The target is the S1 motif domain of ribonuclease E from Mycobacterium tuberculosis.

Target sequence: GNIYLGIVQNVLPSMEAAFVDIGRGRNGVLYAGEVNWDAAGLGGADRKIEQALKPGDYVVVQVSKDPVGHKGARLTTQ

Starting antibody Fv, numbered sequentially along each chain: VH: QVKLVESGGGVVQPGRSLRLSCEASGFTDKDYTMHWVRQAPGKGLEWVAVINFVNNSEYYADSVKGRFTISRDNSKNTVFMQMDSLRAEDTAVYYCHRLYLEDDELFDYWGQGTLVTVSS VL: DIQMTQSPSTLSASVGDRVTITCRASQSIYTYVAWYQQKAGKAPKLLIYKASTLQSGVPSRFSGSGSETDFTLTISSLQPDDVATYYCQQELTYPYTFGQGTKVEIK

The predicted pose of the binder on its target:
Amino acid sequence: GNIYLGIVQNVLPSMEAAFVDIGRGRNGVLYAGEVNWDAAGLGGADRKIEQALKPGDYVVVQVSKDPVGHKGARLTTQ
Amino acid sequence: QVKLVESGGGVVQPGRSLRLSCEASGFTDKDYTMHWVRQAPGKGLEWVAVINFVNNSEYYADSVKGRFTISRDNSKNTVFMQMDSLRAEDTAVYYCHRLYLEDDELFDYWGQGTLVTVSS
Amino acid sequence: DIQMTQSPSTLSASVGDRVTITCRASQSIYTYVAWYQQKAGKAPKLLIYKASTLQSGVPSRFSGSGSETDFTLTISSLQPDDVATYYCQQELTYPYTFGQGTKVEIK
Repeated sequence: GNIYLGIVQNVLPSMEAAFVDIGRGRNGVLYAGEVNWDAAGLGGADRKIEQALKPGDYVVVQVSKDPVGHKGARLTTQ
Repeated sequence: QVKLVESGGGVVQPGRSLRLSCEASGFTDKDYTMHWVRQAPGKGLEWVAVINFVNNSEYYADSVKGRFTISRDNSKNTVFMQMDSLRAEDTAVYYCHRLYLEDDELFDYWGQGTLVTVSS
Repeated sequence: DIQMTQSPSTLSASVGDRVTITCRASQSIYTYVAWYQQKAGKAPKLLIYKASTLQSGVPSRFSGSGSETDFTLTISSLQPDDVATYYCQQELTYPYTFGQGTKVEIK
């Protein structure tokens, strides 16, 4: 899928996920399992979405699953 | 029209095993976390375990670690909790609790709970 | 583990009163706290997440505030339908511990 420079809107540790604005009207969702932890410089117990991302951060993401219905795109940093 | 239904509760002696199931229906989204939360009679809520659908990662409260195992059958949209070496202090109503994201919001849904009684 | 200390244990108030329930975390959890309502014999219901975000369909008399270690749930005008036990839960890191609960009663 396409690659975007996104802006982190919200981080939800309880879902192990973040909402990311990619400029398409609806946020995409970046789940912790889709994060490149090595590139983020995090290992072990520090591999948590709230350690990698804060609201307002810029992040390069790729669409891994297109939007369906009321769900925004699924994103990855890998 | 969404539904979570727990099953598998019952009365057992200490040291025995039970397997709880949480069957989901009516959900269109497969991107969720499923938690088990228990409540002993007359007591508060206690978080027990979680499985994350994306990577099948599992986490457990210390009180159940090594005895309880959470798992998932993706083909049936069902989450299980195998409970081994049950103790009297495991007596509780066990709820499955689904968390998911929709329209940029966090939503939750709870099952009705299933009672597990461990008595000597 | 992060401990959540909730107070009071029981609260009695009259219809229309402003009710405040507090929750203190043993370490900073930023804003990662949720509040749940549980009526007798029922499963819990999410009211608020991320300290102050009201869940859809929850009456506007409910509000949440706080950050770091100190959090509050406020009912601006207590109604009979609000008789329940309320729980805070930290959602920063596993295990996602609950407070001990606050039972709210009408005088």

All structures and binding effects here are computed, and it would take experiments to confirm them.

## Trial 1: VL position 94

What does Y94F do in VL CDR-L3?

Prediction: It is expected to reduce affinity. VL Tyr94 hydrogen-bonds to target Glu16, and phenylalanine lacks the hydroxyl to do so. That may explain the loss, though the variant cannot be placed reliably on the target. The starting design remains the current lead.

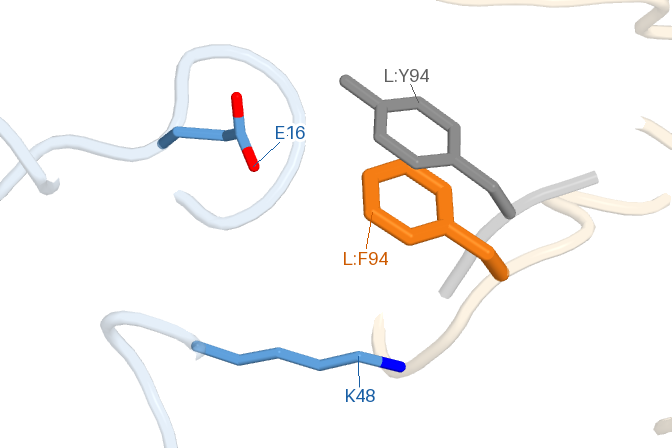
VL Y94F with target Glu16 and Lys48, showing the old side chain in gray, the new one in orange and target residues in blue. In every panel, a dashed line is a polar contact in that particular model; the text follows the consensus of the predictions, so the two can differ.

## Trial 2: VH position 32

How does Y32S fare in VH CDR-H1?

Prediction: Affinity is expected to fall, so the replacement is dropped. VH Tyr32 only grazes target Met15, and the serine version has no dependable pose. So slight a contact hardly explains the result; the ring may help support its own loop.

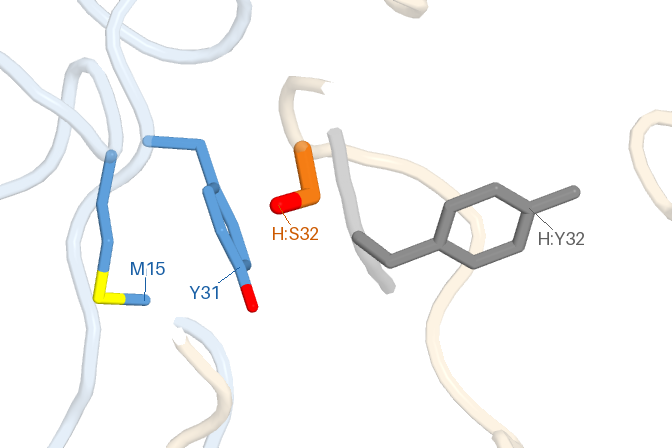
VH Y32S with target Met15 and Tyr31.

## Trial 3: VL position 92

What happens with L92P in VL CDR-L3?

Prediction: This is expected to reduce affinity and is not kept. VL Leu92 rests against target Glu50, while the proline variant's placement is uncertain. Serine is later accommodated here, so proline's constraint on the backbone is a likelier cause than the loss of leucine's bulk.

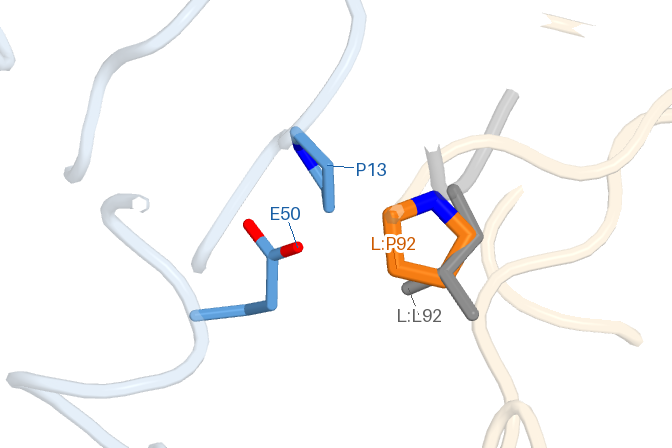
VL L92P with target Pro13 and Glu50.

## Trial 4: VH positions 31 and 33

What comes of pairing VH D31E and T33V?

Prediction: The pair is expected to reduce affinity, leaving the current lead unchanged. VH Asp31 lies against target Tyr31 and forms a salt bridge with Arg74, while VH Thr33 touches target Met15. No reliable pose emerges, and the two replacements' effects cannot be separated.

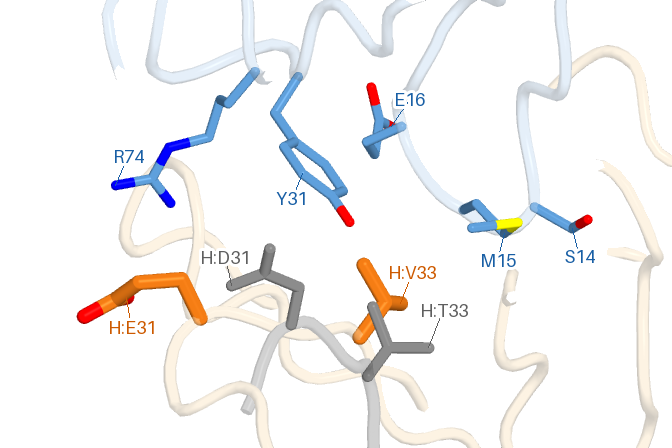
VH T33V and D31E with target Met15, Tyr31 and Arg74.

## Trial 5: VH CDR-H1 and VL CDR-L3

What if VH D31E comes with VL L92S and T93D?

Prediction: Affinity is expected to stay about the same, and the current lead stands. VH Glu31 keeps the contacts with target Tyr31 and Arg74 and adds a salt bridge to Lys71. VL Asp93 turns threonine's hydrogen bond with target Lys48 into a salt bridge, but VL Ser92 only brushes target Glu50, where leucine packed. Gains and losses may cancel.

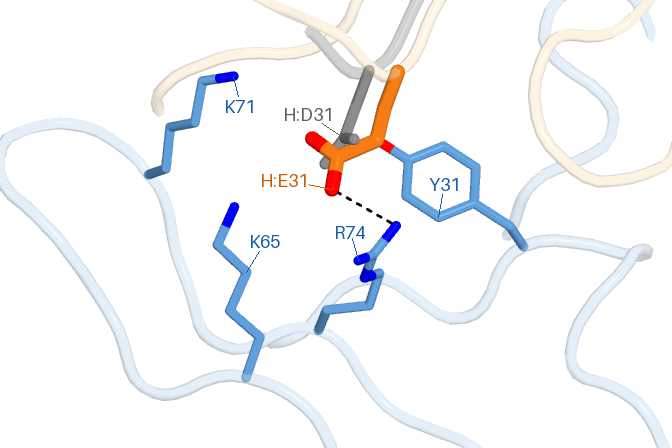
VH D31E with target Tyr31, Lys65, Lys71 and Arg74.

## Trial 6: VH positions 33, 53 and 57

How do VH T33V, F53V and S57R work together?

Prediction: They are expected to enhance affinity, and all three enter the current lead. VH Val33 packs on target Met15 as threonine did, offering a fully nonpolar partner for a nonpolar side chain. VH Val53 gives up phenylalanine's contact with target Tyr31. VH Arg57, like serine, grazes target Glu16, and now also Arg47.

Nearby, VH Asn55 gains a hydrogen bond to target Glu16 as VH Asn52 loses its packing there. No single replacement can take the credit.

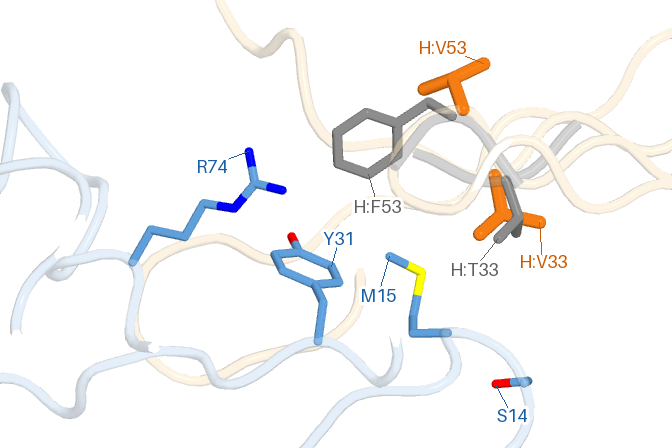
VH T33V and F53V with target Met15 and Tyr31.

## Trial 7: VH CDR-H1 and VL position 91

What follows from VH D31F and V33T with VL E91I?

Prediction: Lower affinity is expected, and none is retained. VH Phe31 cannot make aspartate's salt bridge to target Arg74, VH Thr33 returns a hydroxyl to the position beside target Met15, and VL Ile91 replaces a glutamate lying against target Ser14. With the complex poorly defined, any of these could be responsible.

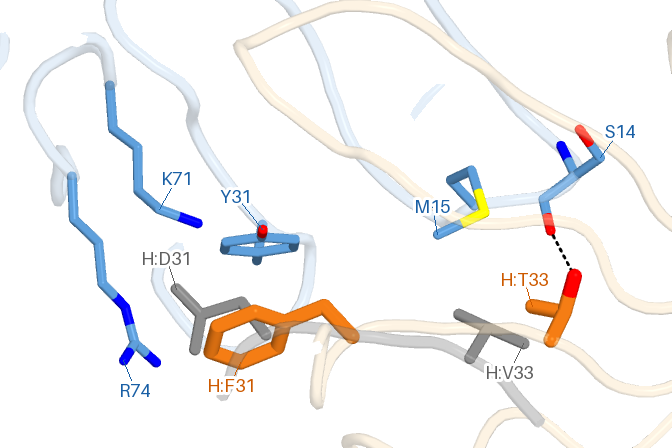
VH D31F and V33T with target Met15, Tyr31 and Arg74.

## Trial 8: VH positions 57, 100 and 101

What is the effect of VH R57Y, Y100W and L101W?

Prediction: The set is expected to reduce affinity sharply and is discarded. VH Leu101 nestles against target Met15, Phe19 and Val29, where tryptophan may be too large. VH Tyr100 merely skims target Met15, as VH Arg57 does Glu16 and Arg47. Crowding is only a guess, since the variant has no trustworthy pose.

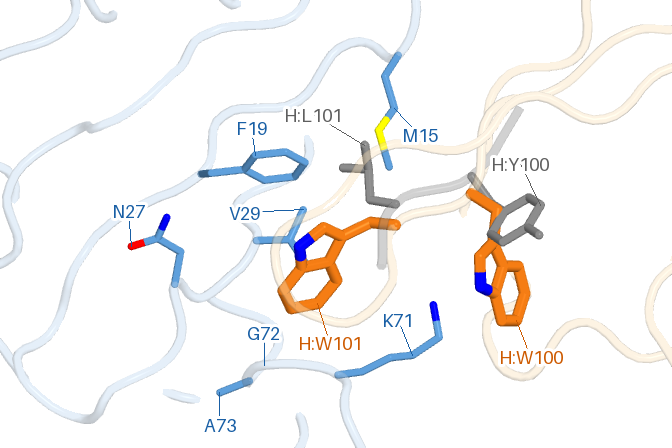
VH L101W and Y100W with target Met15, Phe19 and Val29.

## Trial 9: VH position 31

What does VH D31E do alone on the current lead?

Prediction: It is expected to reduce affinity greatly, so aspartate stays. VH Asp31 contacts target Tyr31 and Arg74, but the glutamate variant cannot be positioned with confidence. Glutamate made both contacts in trial 5, so they do not explain this result. Its fit seems to depend on the surrounding sequence.

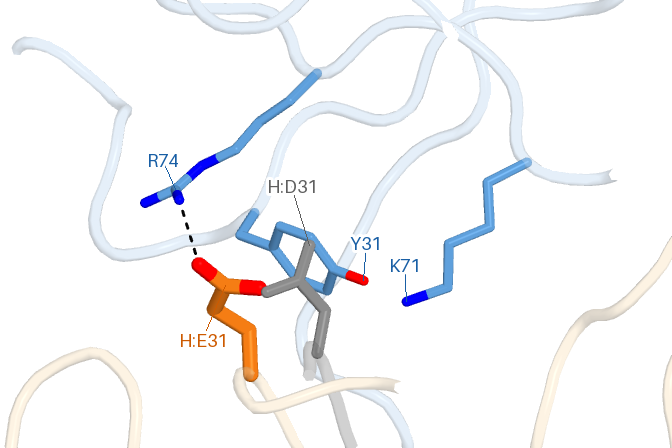
VH D31E with target Tyr31, Lys71 and Arg74.

## Trial 10: VH positions 59, 100 and 104

How does the design respond to VH Y59L, Y100R and D104A?

Prediction: A large drop in affinity is expected, and the current lead holds. VH Asp104 hydrogen-bonds to both the backbone and side chain of target Asn27, which alanine's methyl cannot do. VH Tyr59 and Tyr100 only brush target Glu16 and Met15, respectively. The missing bonds are a plausible cause, but the pose is unresolved and the replacements are not tested separately.

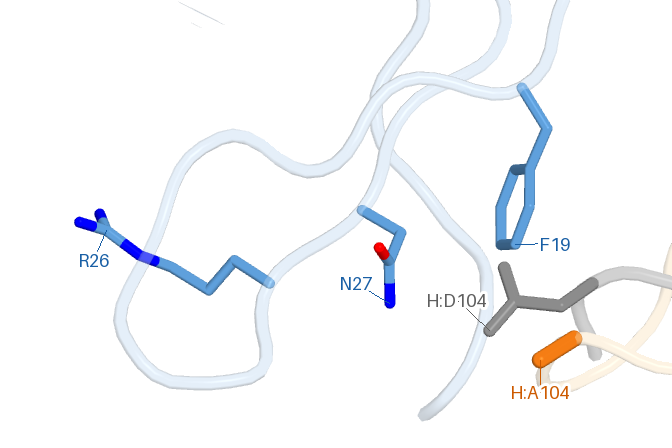
VH D104A with target Phe19, Arg26 and Asn27.

## Trial 11: VH positions 54 and 100

Where do VH V54D and Y100T take the design?

Prediction: Together they are expected to enhance affinity, and both join the current lead. VH Asp54 leaves target Tyr31, where valine packed, and lightly touches Gly33. VH Thr100 skims target Met15 as tyrosine did, and also Lys71.

Around them, VH Val53 settles against target Tyr31, and VH Asn52 and Arg57 pack on target Glu16. The VH Asn55 hydrogen bond disappears, as does the packing of VH Glu102 on target His70 and VL Glu91 on target Ser14. The gain may come from CDR-H2 reseating.

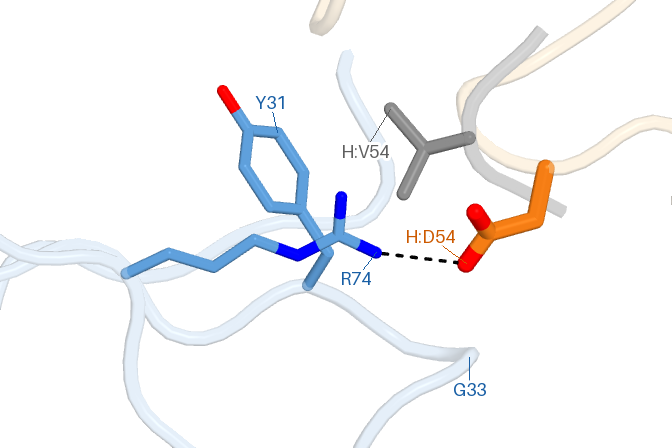
VH V54D with target Tyr31, Gly33 and Arg74.

## Trial 12: VH position 104

What does D104E change in VH CDR-H3?

Prediction: This replacement is expected to enhance affinity and is carried forward. VH Asp104 packed on target Asn27 and hydrogen-bonded to its backbone. Glutamate keeps the packing, bonds to the Asn27 side chain and also lies against Phe19. Its extra methylene probably lets it serve both polar and aromatic neighbors.

Elsewhere, VH Leu106 gains contact with target Leu12, and VH Asp54 bonds to the target Gly33 backbone. VH Asp103 loses its hydrogen bonds to target His70, and VH Leu99 its packing on target Met15.

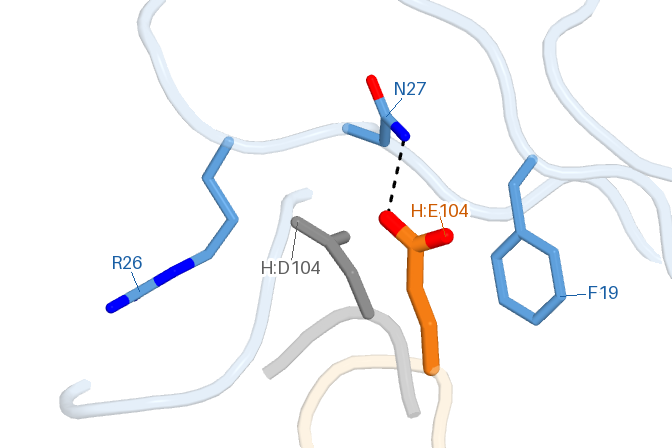
VH D104E with target Phe19, Arg26 and Asn27.

## Trial 13: VH positions 33 and 101, VL position 30

What results from VH V33T and L101A with VL Y30G?

Prediction: These are expected to reduce affinity markedly and are set aside. VH Leu101 covers target Met15, Phe19 and Tyr31, and VH Val33 also meets Met15. VL Tyr30 has no lasting target contact. No credible pose is found, but alanine and threonine would plausibly weaken the nonpolar packing around Met15.

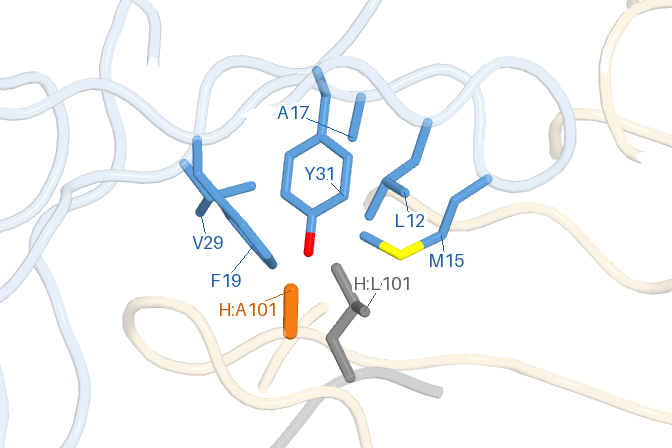
VH L101A with target Met15, Phe19 and Tyr31.

## Trial 14: VH positions 57, 100 and 106

How do VH R57K, T100W and L106I compare with the current lead?

Prediction: Much lower affinity is expected, so none is adopted. By now VH Arg57 packs on target Glu16 and Ala32, forms a salt bridge with Glu16 and hydrogen-bonds to the Arg47 backbone. Lysine keeps the charge but may not span those partners. VH Leu106 lies against target Leu12 and Met15, which VH Thr100 only grazes, so altered shapes there could also matter. The variant's placement remains unclear.

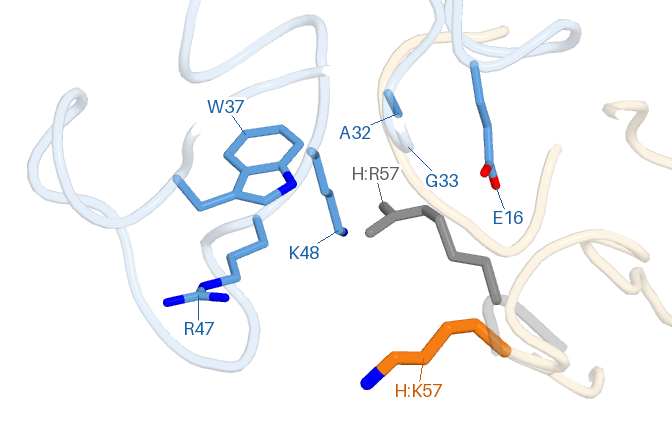
VH R57K with target Glu16, Ala32 and Arg47.

## Trial 15: VH positions 31, 54 and 57

What about VH D31L, D54T and R57V?

Prediction: The combination is expected to reduce affinity steeply and is not kept. VH Asp31 and Asp54 both form salt bridges with target Arg74, and VH Arg57 forms one with target Glu16. Neutral side chains forfeit all three, probably outweighing any relief of repulsion between VH Asp54 and target Glu34. The modelling yields no convincing pose.

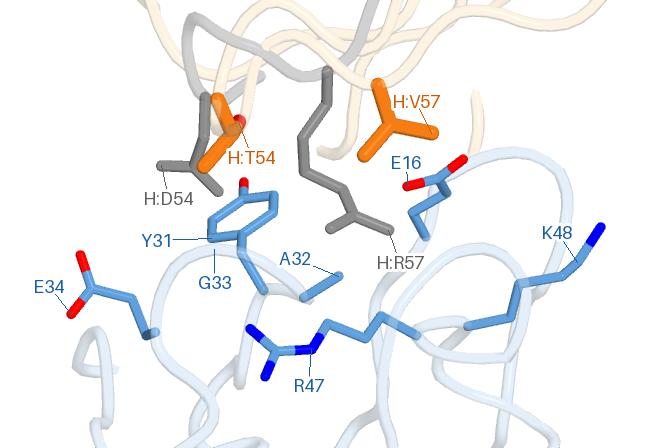
VH D54T and R57V with target Glu16, Gly33, Glu34 and Arg47.

## Trial 16: VH positions 31 and 58

What happens when VH D31E accompanies VH E58K?

Prediction: The pair is expected to enhance affinity and becomes part of the current lead. VH Glu31 retains aspartate's contacts with target Tyr31 and Arg74 and adds a salt bridge to Lys65. Neither glutamate nor lysine at VH position 58 holds a target contact. VH Asp54 loses its bonds to target Gly33 and Arg74, along with its unfavorable closeness to Glu34. Given trial 9, glutamate's longer reach cannot be the whole explanation.

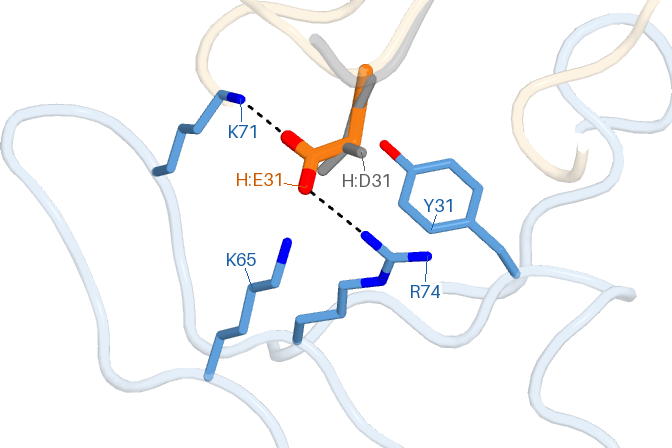
VH D31E with target Tyr31, Lys65, Lys71 and Arg74.

## What this target wants

The best design overall comes from trial 16, with a confidently modelled interface and far better predicted affinity than the start. It carries VH D31E, T33V, F53V, V54D, S57R, E58K, Y100T and D104E, with VL unchanged.

Final sequences: VH: QVKLVESGGGVVQPGRSLRLSCEASGFTDKEYVMHWVRQAPGKGLEWVAVINVDNNRKYYADSVKGRFTISRDNSKNTVFMQMDSLRAEDTAVYYCHRLTLEDEELFDYWGQGTLVTVSS VL: DIQMTQSPSTLSASVGDRVTITCRASQSIYTYVAWYQQKAGKAPKLLIYKASTLQSGVPSRFSGSGSETDFTLTISSLQPDDVATYYCQQELTYPYTFGQGTKVEIK

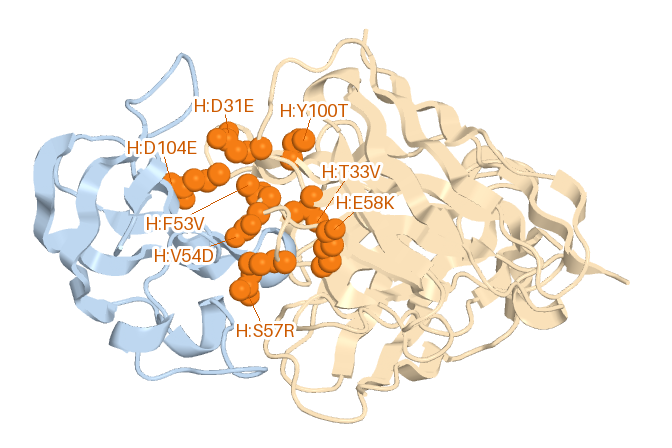
The final complex, with the target in pale blue, the binder in pale orange and side chains that differ from the start as orange spheres.

The predictions favor medium-sized nonpolar side chains over target Leu12, Met15 and Phe19, supplied by VH Val33, Leu101 and Leu106. Beside them, VH Glu104 links target Phe19 and Asn27, the one gain traced to a single replacement.

Around this patch, they favor complementary charges: VH Arg57 for target Glu16, VH Asp29 for target Lys71, VH Asp103 for target Arg26, and an acid at VH position 31 for target Arg74. Whether that acid should be aspartate or glutamate depends on context. VL contributes hydrogen bonds from Tyr32, Lys50 and Thr93 to the target's Val11 backbone, Asn10 and Lys48, respectively.

The predictions argue against VH Y32S, VL L92P and VL Y94F, although VL Tyr94 ends up packing on target Lys48 rather than bonding to Glu16. More tentatively, because these changes come only in groups, avoid resizing VH Leu101, placing tryptophan or arginine at VH position 100, replacing VH Arg57, or removing the acids at VH positions 31 and 104.